# A minibinder against an Eco57I methylase domain

The surface this binder covered combined an exposed β-strand edge with a neighboring patch of aromatic and aliphatic side chains, bordered by helices and loops. It belongs to the Eco57I restriction-modification methylase domain-containing protein from Escherichia coli.

Target sequence: MNLKKYVDYFDCVITNPPWENIKPDSRELDFFEPSMKSMYIDSLREFDDYLSRVLPYSQPKRKFAGWGTNLSRVGAELSLEICNKNGLVAIVMPASFFADEQSYILREKFFNSGRIDCINYYPAEAKLFGGADVSSCSFIFNKGESLNDNIQLSVYDEKT

Starting binder, 91 residues: GYYVITVTLKLAADGDKLKLEDITVSSSKSKIKSVEIKKDGDEVIIEVTTTDSTLTVNVKGLSNKYVGIIIIYEKHEEGRPASKEIVKPPV

Computed backbone of the complex, before any changes:
């Protein structure tokens, strides 16, 4: 898929991107012969390098052992780019998106490209029975210039 | 039980223009017990004690020049230590 073809294309983007980091899985490495290990790592490097070029705001402040691209930030930047001018993005992210250093540049890009409204936080406690204890958020982003200078932030315990 | 919800707005350099009177806090289901709003350097700290797990904060007049939102969510149940969640990864 040619990403430039879809820049400013969709009126509405609704997404929940994967939240995984791009890095070699040590258990998969244990299954590969040496030449296959090299091919596996090279493929991940090529993918990471490609994303770094086309979605640069998704990139962390620094990488450890050459890794650090998170697919949640990749999905967020992609959604922003393919959203039409005056379009809308509705997205679910790790709650840390609004606070962590790794997302700072991407947050700035969002804030300079439009307005983030309707930020909803879901405490990790609400997911005690559903797996990983990770808090999440959702937000609505309106691309383009906005006359609305209000930010609505809501915190939910969704079980009640 | 009750909740203590702390929302910290980390402001950009021109955030000094934000007036505390332009921040409103509401709850959809039950009574807010207390609201404390203060500005400490480049941060505005909003601490709300409420019996409602749902809280809405509206910030009027803030330009696109703030840098982050930090939430501390504390749930207080009788006979148990308070549970606490911070939406900021540790350093």
């Amino acid at each position: 898929m040619n990403l430039k073809k879809y820049v400013d294309y969709f009126d509405c983007v609704i997404t929940n991107p994967p939240w995984e980091n791009i890095k070699p899985d040590s258990r998969e490495l244990d299954f590969f012969e040496p030449s296959m290990k090299s091919m596996y790592i090279d493929s991940l490097r090529e993918f990471d390098d490609y994303l770094s070029r086309v979605l640069p705001y998704s990139q962390p402040k620094r990488k450890f052992a050459g890794w650090g691209t998170n697919l949640s930030r990749v999905g967020a930047e992609l959604s922003l780019e393919i959203c039409n001018k005056n379009g809308l993005v509705a997205i679910v992210m790790p709650a840390s998106f609004f606070a962590d250093e790794q997302s700072y540049i991407l947050r700035e890009k969002f804030f300079n490209s439009g307005r983030i409204d309707c930020i909803n936080y879901y405490p990790a406690e609400a997911k005690l029975f559903g797996g990983a204890d990770v808090s999440s958020c959702s937000f609505i982003f309106n691309k383009g210039e906005s006359l609305n200078d209000n930010i609505q932030l809501s915190v939910y315990d969704e079980k009640t | 039980g009750y909740y203590v919800i702390t929302v910290t707005l980390k402001l950009a350099a021109d955030g000094d223009k934000l007036k505390l009177e332009d921040i409103t806090v509401s709850s959809s289901k039950s009574k807010i017990k207390s609201v404390e709003i203060k500005k400490d350097g480049d941060e505005v700290i909003i601490e709300v004690t409420t019996t409602d797990s749902t809280l809405t904060v509206n910030v009027k007049g803030l330009s696109n020049k703030y840098v982050g939102i930090i939430i501390i969510y504390e749930k207080h149940e009788e006979g148990r230590p308070a549970s606490k969640e911070i939406v900021k990864p540790p350093v």

All structures and binding outcomes here were computed, not measured.

In the starting model, the binder's fifth strand paired with the target's I151–V155 stretch, while its sixth lay across the target's F98 and Y121. Each variant was built on the baseline, the best design up to that point, and compared with it. Substitutions always refer to the binder.

## 1. K29D

K29D left predicted binding essentially unchanged. Neither the lysine nor the aspartate at this loop position touched the target consistently, which probably explains why reversing the charge mattered so little. The baseline stayed as it was.

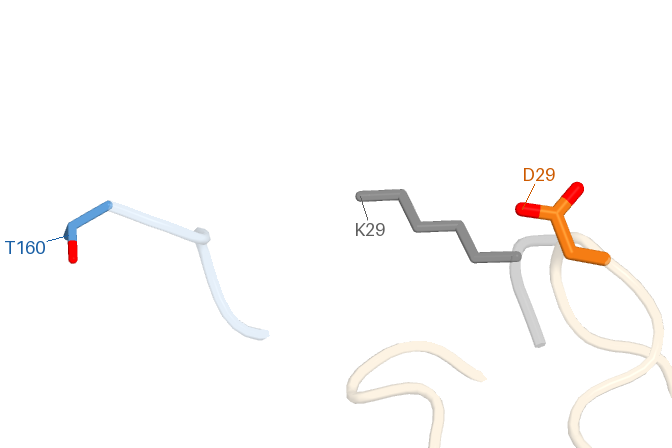
K29D near target T160, with the old side chain gray, the new one orange and target residues blue. Only one of the repeated predictions is pictured each time, with dashes for its possible hydrogen bonds; the text counts only contacts that most of the models share.

## 2. K60L+I71L

With K60L+I71L, predicted affinity stayed about level. The loop lysine had only grazed the target's D149 and N150, whereas leucine rested against N150. On the sixth strand, L71 met the target's Y121 and V155 just as isoleucine had, suggesting that either hydrophobic shape could fit. Neither substitution was kept.

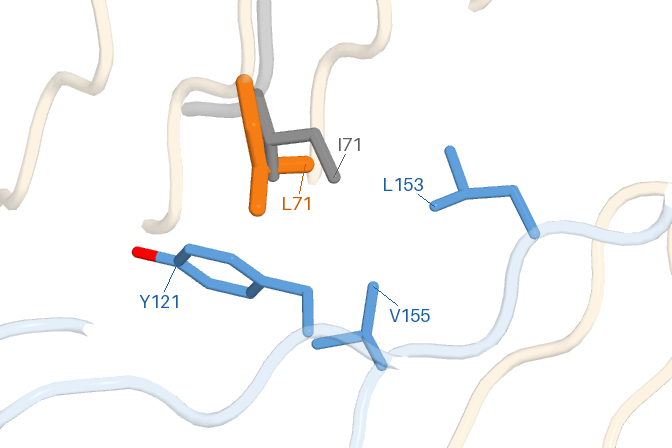
I71L beside target Y121, L153 and V155.

## 3. V57M+I71V+Y73A

V57M+I71V+Y73A made no appreciable difference to predicted binding. Methionine at 57, in the paired strand, lost the backbone hydrogen bond to target L153. V71 still reached the target's Y121 but not V155, and alanine at 73 gave up the tyrosine's packing against P123, V155 and D157. These losses do not explain the level outcome. The baseline was retained.

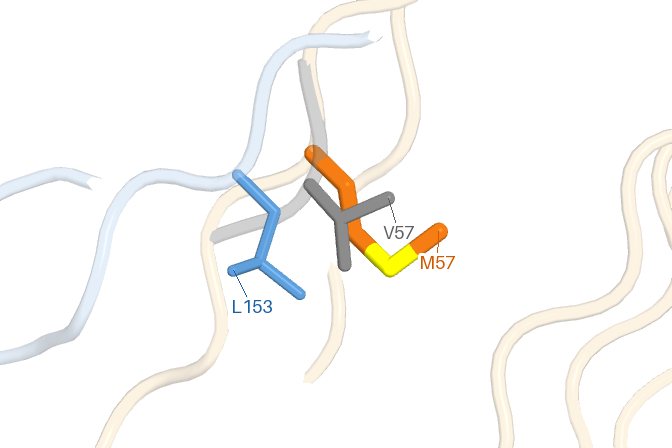
V57M next to target L153.

## 4. K88S

K88S was predicted to improve binding greatly. The long loop lysine had scarcely reached target A99, while the small serine settled against helical A95. Elsewhere, binder L62 gained a backbone hydrogen bond to D149, I69 reached L153 and V87 reached P123, although other contacts, including binder V67 against Y104, disappeared. A compact, uncharged side chain may have let the binder seat better. This variant became the baseline.

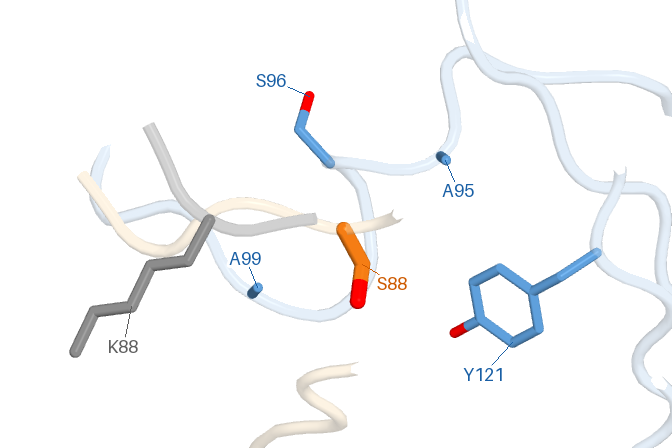
K88S with target A95, S96, A99 and Y121, the old binder superimposed on the new pose.

## 5. S88P+P89L

Predicted binding was weaker with S88P+P89L. Binder S88 and P89 had rested on the target's A95 and S96, respectively, and their replacements only brushed that helix. Binder V87 also lost its backbone hydrogen bond to S135. Shifting the rigid proline by one position may have reshaped the loop unfavorably, and the pair was dropped.

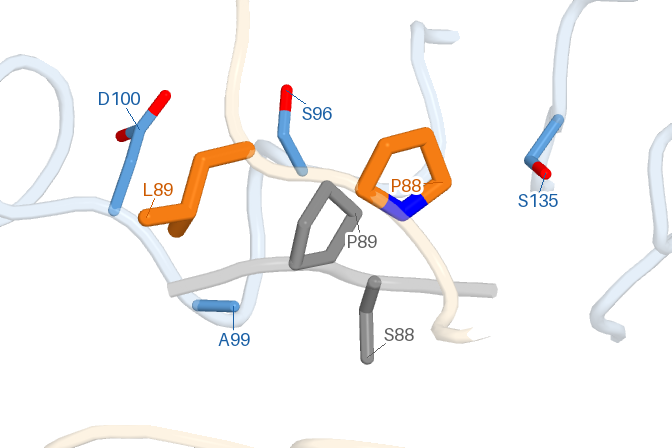
S88P+P89L with target S96, A99, D100 and S135, the old binder superimposed on the new pose.

## 6. L62F+Y66P

Predicted affinity increased with L62F+Y66P, both in the loop between the fifth and sixth strands. Phenylalanine preserved leucine's backbone bond to target D149 and its packing on I151. Proline surrendered most of tyrosine's contact with F111 and I151, but binder K65 now packed against F111 and hydrogen-bonded to its backbone, and V67 returned to Y104. The loop may have found a better fit, though neither substitution can be credited alone. Both entered the baseline.

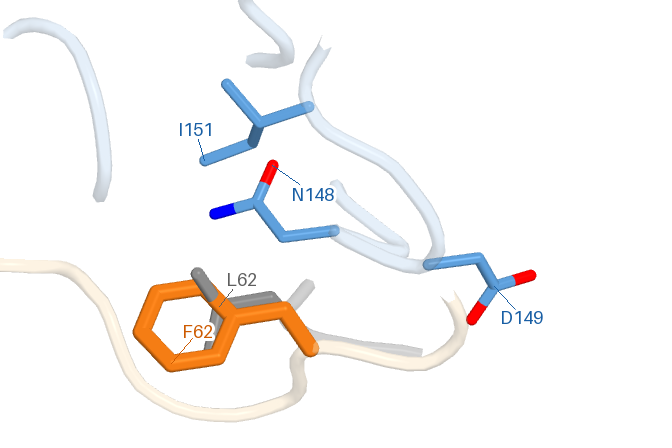
L62F beside target N148, D149 and I151.

## 7. T54N+S63K+G68S

T54N+S63K+G68S was expected to help binding. Just before the paired strand, asparagine kept threonine's contact with target Y156 and added a hydrogen bond to the D157 backbone. Loop residue 63, previously free of the target, now lay against D149, an acidic neighbor plausibly suited to lysine. On the sixth strand, serine met A99 where glycine had only skimmed F98. Their separate contributions were unresolved, and all three were carried forward.

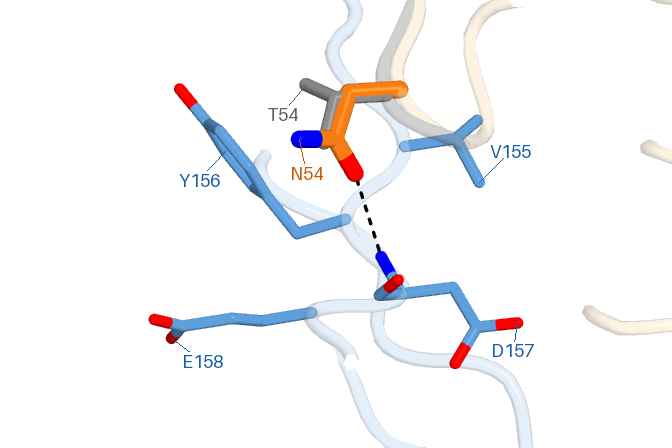
T54N alongside target V155, Y156, D157 and E158.

## 8. K63R+E85F+S88M

For K63R+E85F+S88M, predicted binding was far weaker, and the binder could not be placed reliably. In the baseline, K63 had touched target D149 and S88 had touched A95. E85, on the seventh strand, had lain against P123 and A124, hydrogen-bonding to the latter's backbone. Phenylalanine cannot supply that side-chain bond, and methionine restored bulk at 88, but either explanation is tentative. The variant was discarded.

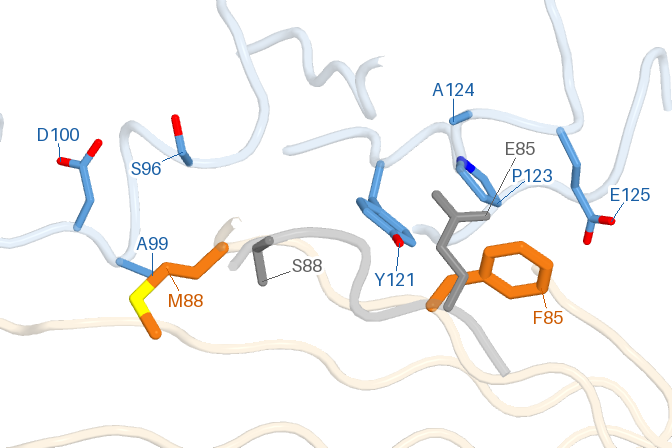
E85F+S88M with target S96, A99, D100, Y121, P123, A124 and E125.

## 9. V57L+I71V+E85S

Predicted affinity decreased sharply with V57L+I71V+E85S. L57 retained the backbone bond to target L153 and added packing there, while V71 again fell short of V155. Serine at 85 made none of glutamate's contacts with P123 and A124. Its shorter reach was a plausible cause, since I71V had appeared in a neutral variant, but nothing isolated it. The baseline stood.

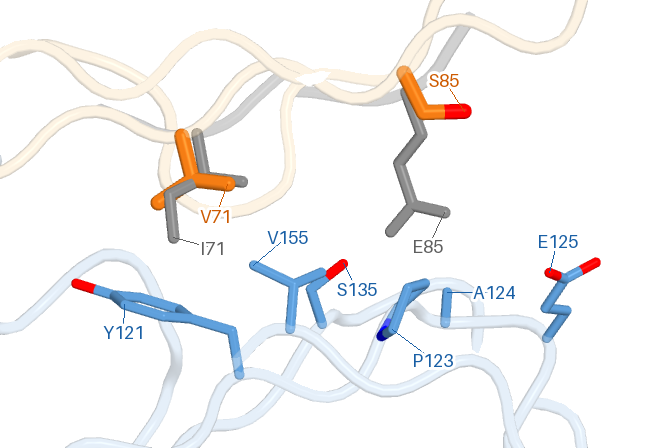
E85S+I71V near target Y121, P123, A124, E125, S135 and V155.

## 10. N64D+I71P+E85F

N64D+I71P+E85F was predicted to impair binding severely, and no trustworthy arrangement of the complex emerged. Loop residue N64 had made no lasting contact in the baseline, whereas I71 had packed against the target's Y121 and V155. Proline lacks a backbone NH and could have disrupted the sixth strand, while phenylalanine again removed the carboxylate at 85. None was adopted.

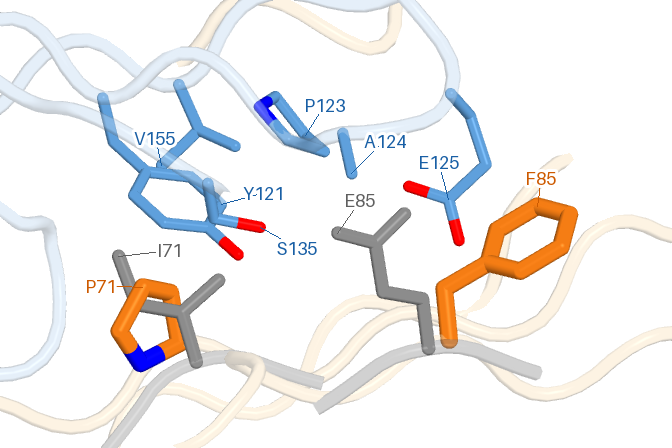
E85F+I71P with target Y121, P123, A124, E125, S135 and V155.

## 11. L55R+V57A+E85D

L55R+V57A+E85D was expected to hurt binding badly. Arginine formed a salt bridge with target D157, but positions 55 and 57 lost their backbone bonds to V155 and L153, and binder N54 let go of Y156 and D157. Aspartate at 85 lost glutamate's contacts and sat near the target's like-charged E125. The salt bridge apparently could not offset these combined changes, and the baseline remained.

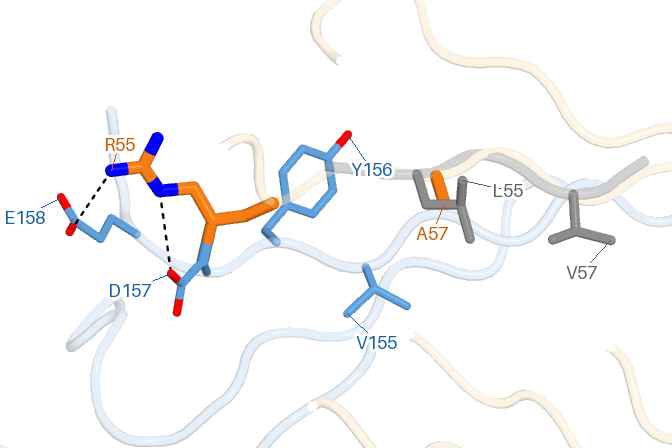
L55R+V57A with target V155, Y156, D157 and E158, the old binder superimposed on the new pose.

## 12. L9E

L9E produced a large decrease in predicted affinity. This first-strand leucine had made only glancing contact with target L153, and glutamate made nothing steady. Farther away, binder V59 lost its packing on I151, G61 its bond to N150, and P90 its contact with A99. Leucine may therefore have supported the hydrophobic interior behind the binding face, where a charge would be costly. It stayed in place.

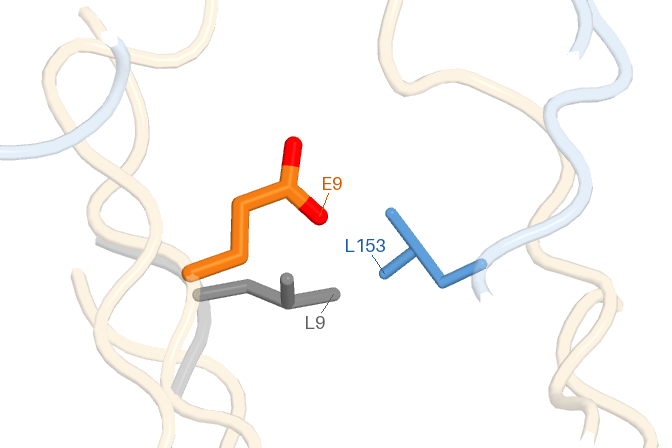
L9E near target L153.

## 13. V67I+I69Y

V67I+I69Y, both on the sixth strand, made predicted binding much weaker. Position 67 kept its backbone bond to target R107 but traded Y104 for F111. Tyrosine at 69 kept the contacts with F98 and L153 and also reached I119. However, binder V59 lost its packing on I151, and S68 left A99. The larger side chains may have crowded this hydrophobic patch, and neither was retained.

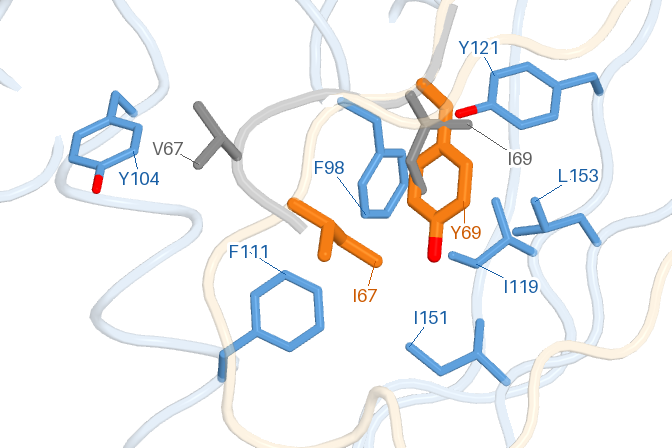
I69Y+V67I among target F98, Y104, F111, I119, Y121, I151 and L153.

## 14. V87R+P90M

V87R+P90M was predicted to impair binding. In the binder's terminal loop, arginine gained a salt bridge to target D157 and a hydrogen bond to the Y156 backbone, but abandoned valine's packing on Y121 and backbone bond to S135. Methionine touched A99 as proline had. The new polar contacts may have been a poor trade for a compact hydrophobic fit, although P90M could also have contributed. The baseline was unchanged.

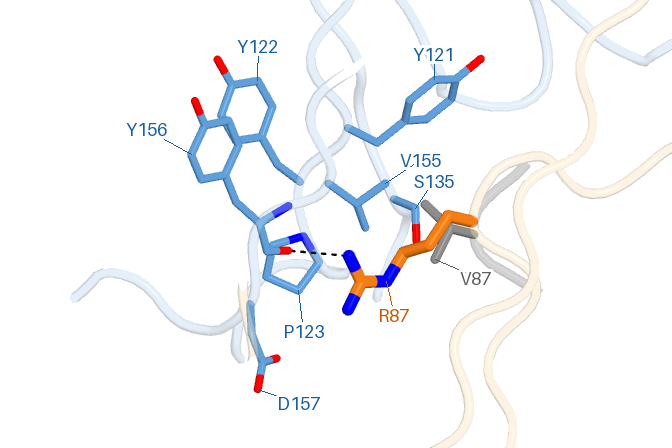
V87R with target Y121, Y122, P123, S135, V155, Y156 and D157.

## 15. L9D+I71V

With L9D+I71V, predicted affinity fell steeply. Aspartate lost leucine's faint contact with target L153, V71 touched Y121 without V155, and binder V59 again lost its packing on I151. Given the result for L9E alone, an acid at position 9 was the likelier cause. This variant was set aside.

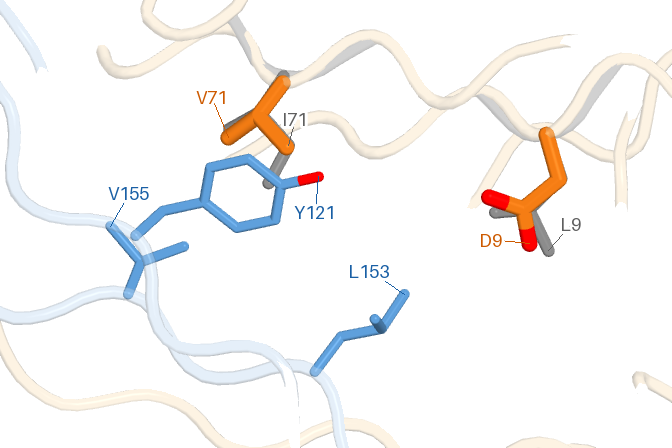
I71V+L9D near target Y121, L153 and V155.

## What this target favors

The best design was variant 7, carrying T54N+L62F+S63K+Y66P+G68S+K88S. Its interface was modeled with confidence, and its predicted binding was far stronger than the starting design's.

Final binder sequence: GYYVITVTLKLAADGDKLKLEDITVSSSKSKIKSVEIKKDGDEVIIEVTTTDSNLTVNVKGFKNKPVSIIIIYEKHEEGRPASKEIVSPPV

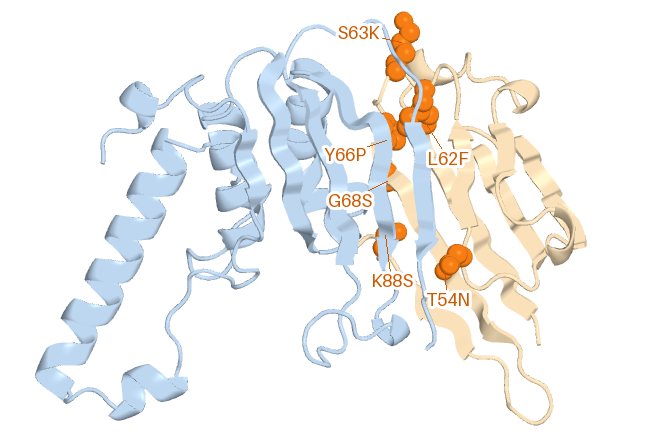
The final complex, with the target pale blue, the binder pale orange and side chains that differ from the start as orange spheres.

The predictions favor a binder that pairs its backbone at 55, 57 and 59 with the target's V155, L153 and I151. Flanking that strand, they favor a hydrogen-bonding side chain at 54 toward D157, a hydrophobic one at 62 against I151, and lysine at 63 beside D149. These choices, like P66 and S68, were supported only in combination.

Across the hydrophobic patch, the models favor moderately sized aliphatic residues at binder positions 67, 69, 71 and 87, covering the target's Y104, F98, L153, Y121 and V155. The clearest single gain came from small, uncharged serine at 88, beside target A95. Glutamate at binder position 85 appears worth keeping, since every variant replacing it had far weaker predicted binding, although all carried other substitutions.

The predictions argue against acids at binder position 9, proline within the sixth strand, added bulk at 67 and 69 together, and salt bridges to target D157 gained at the expense of strand pairing or hydrophobic packing.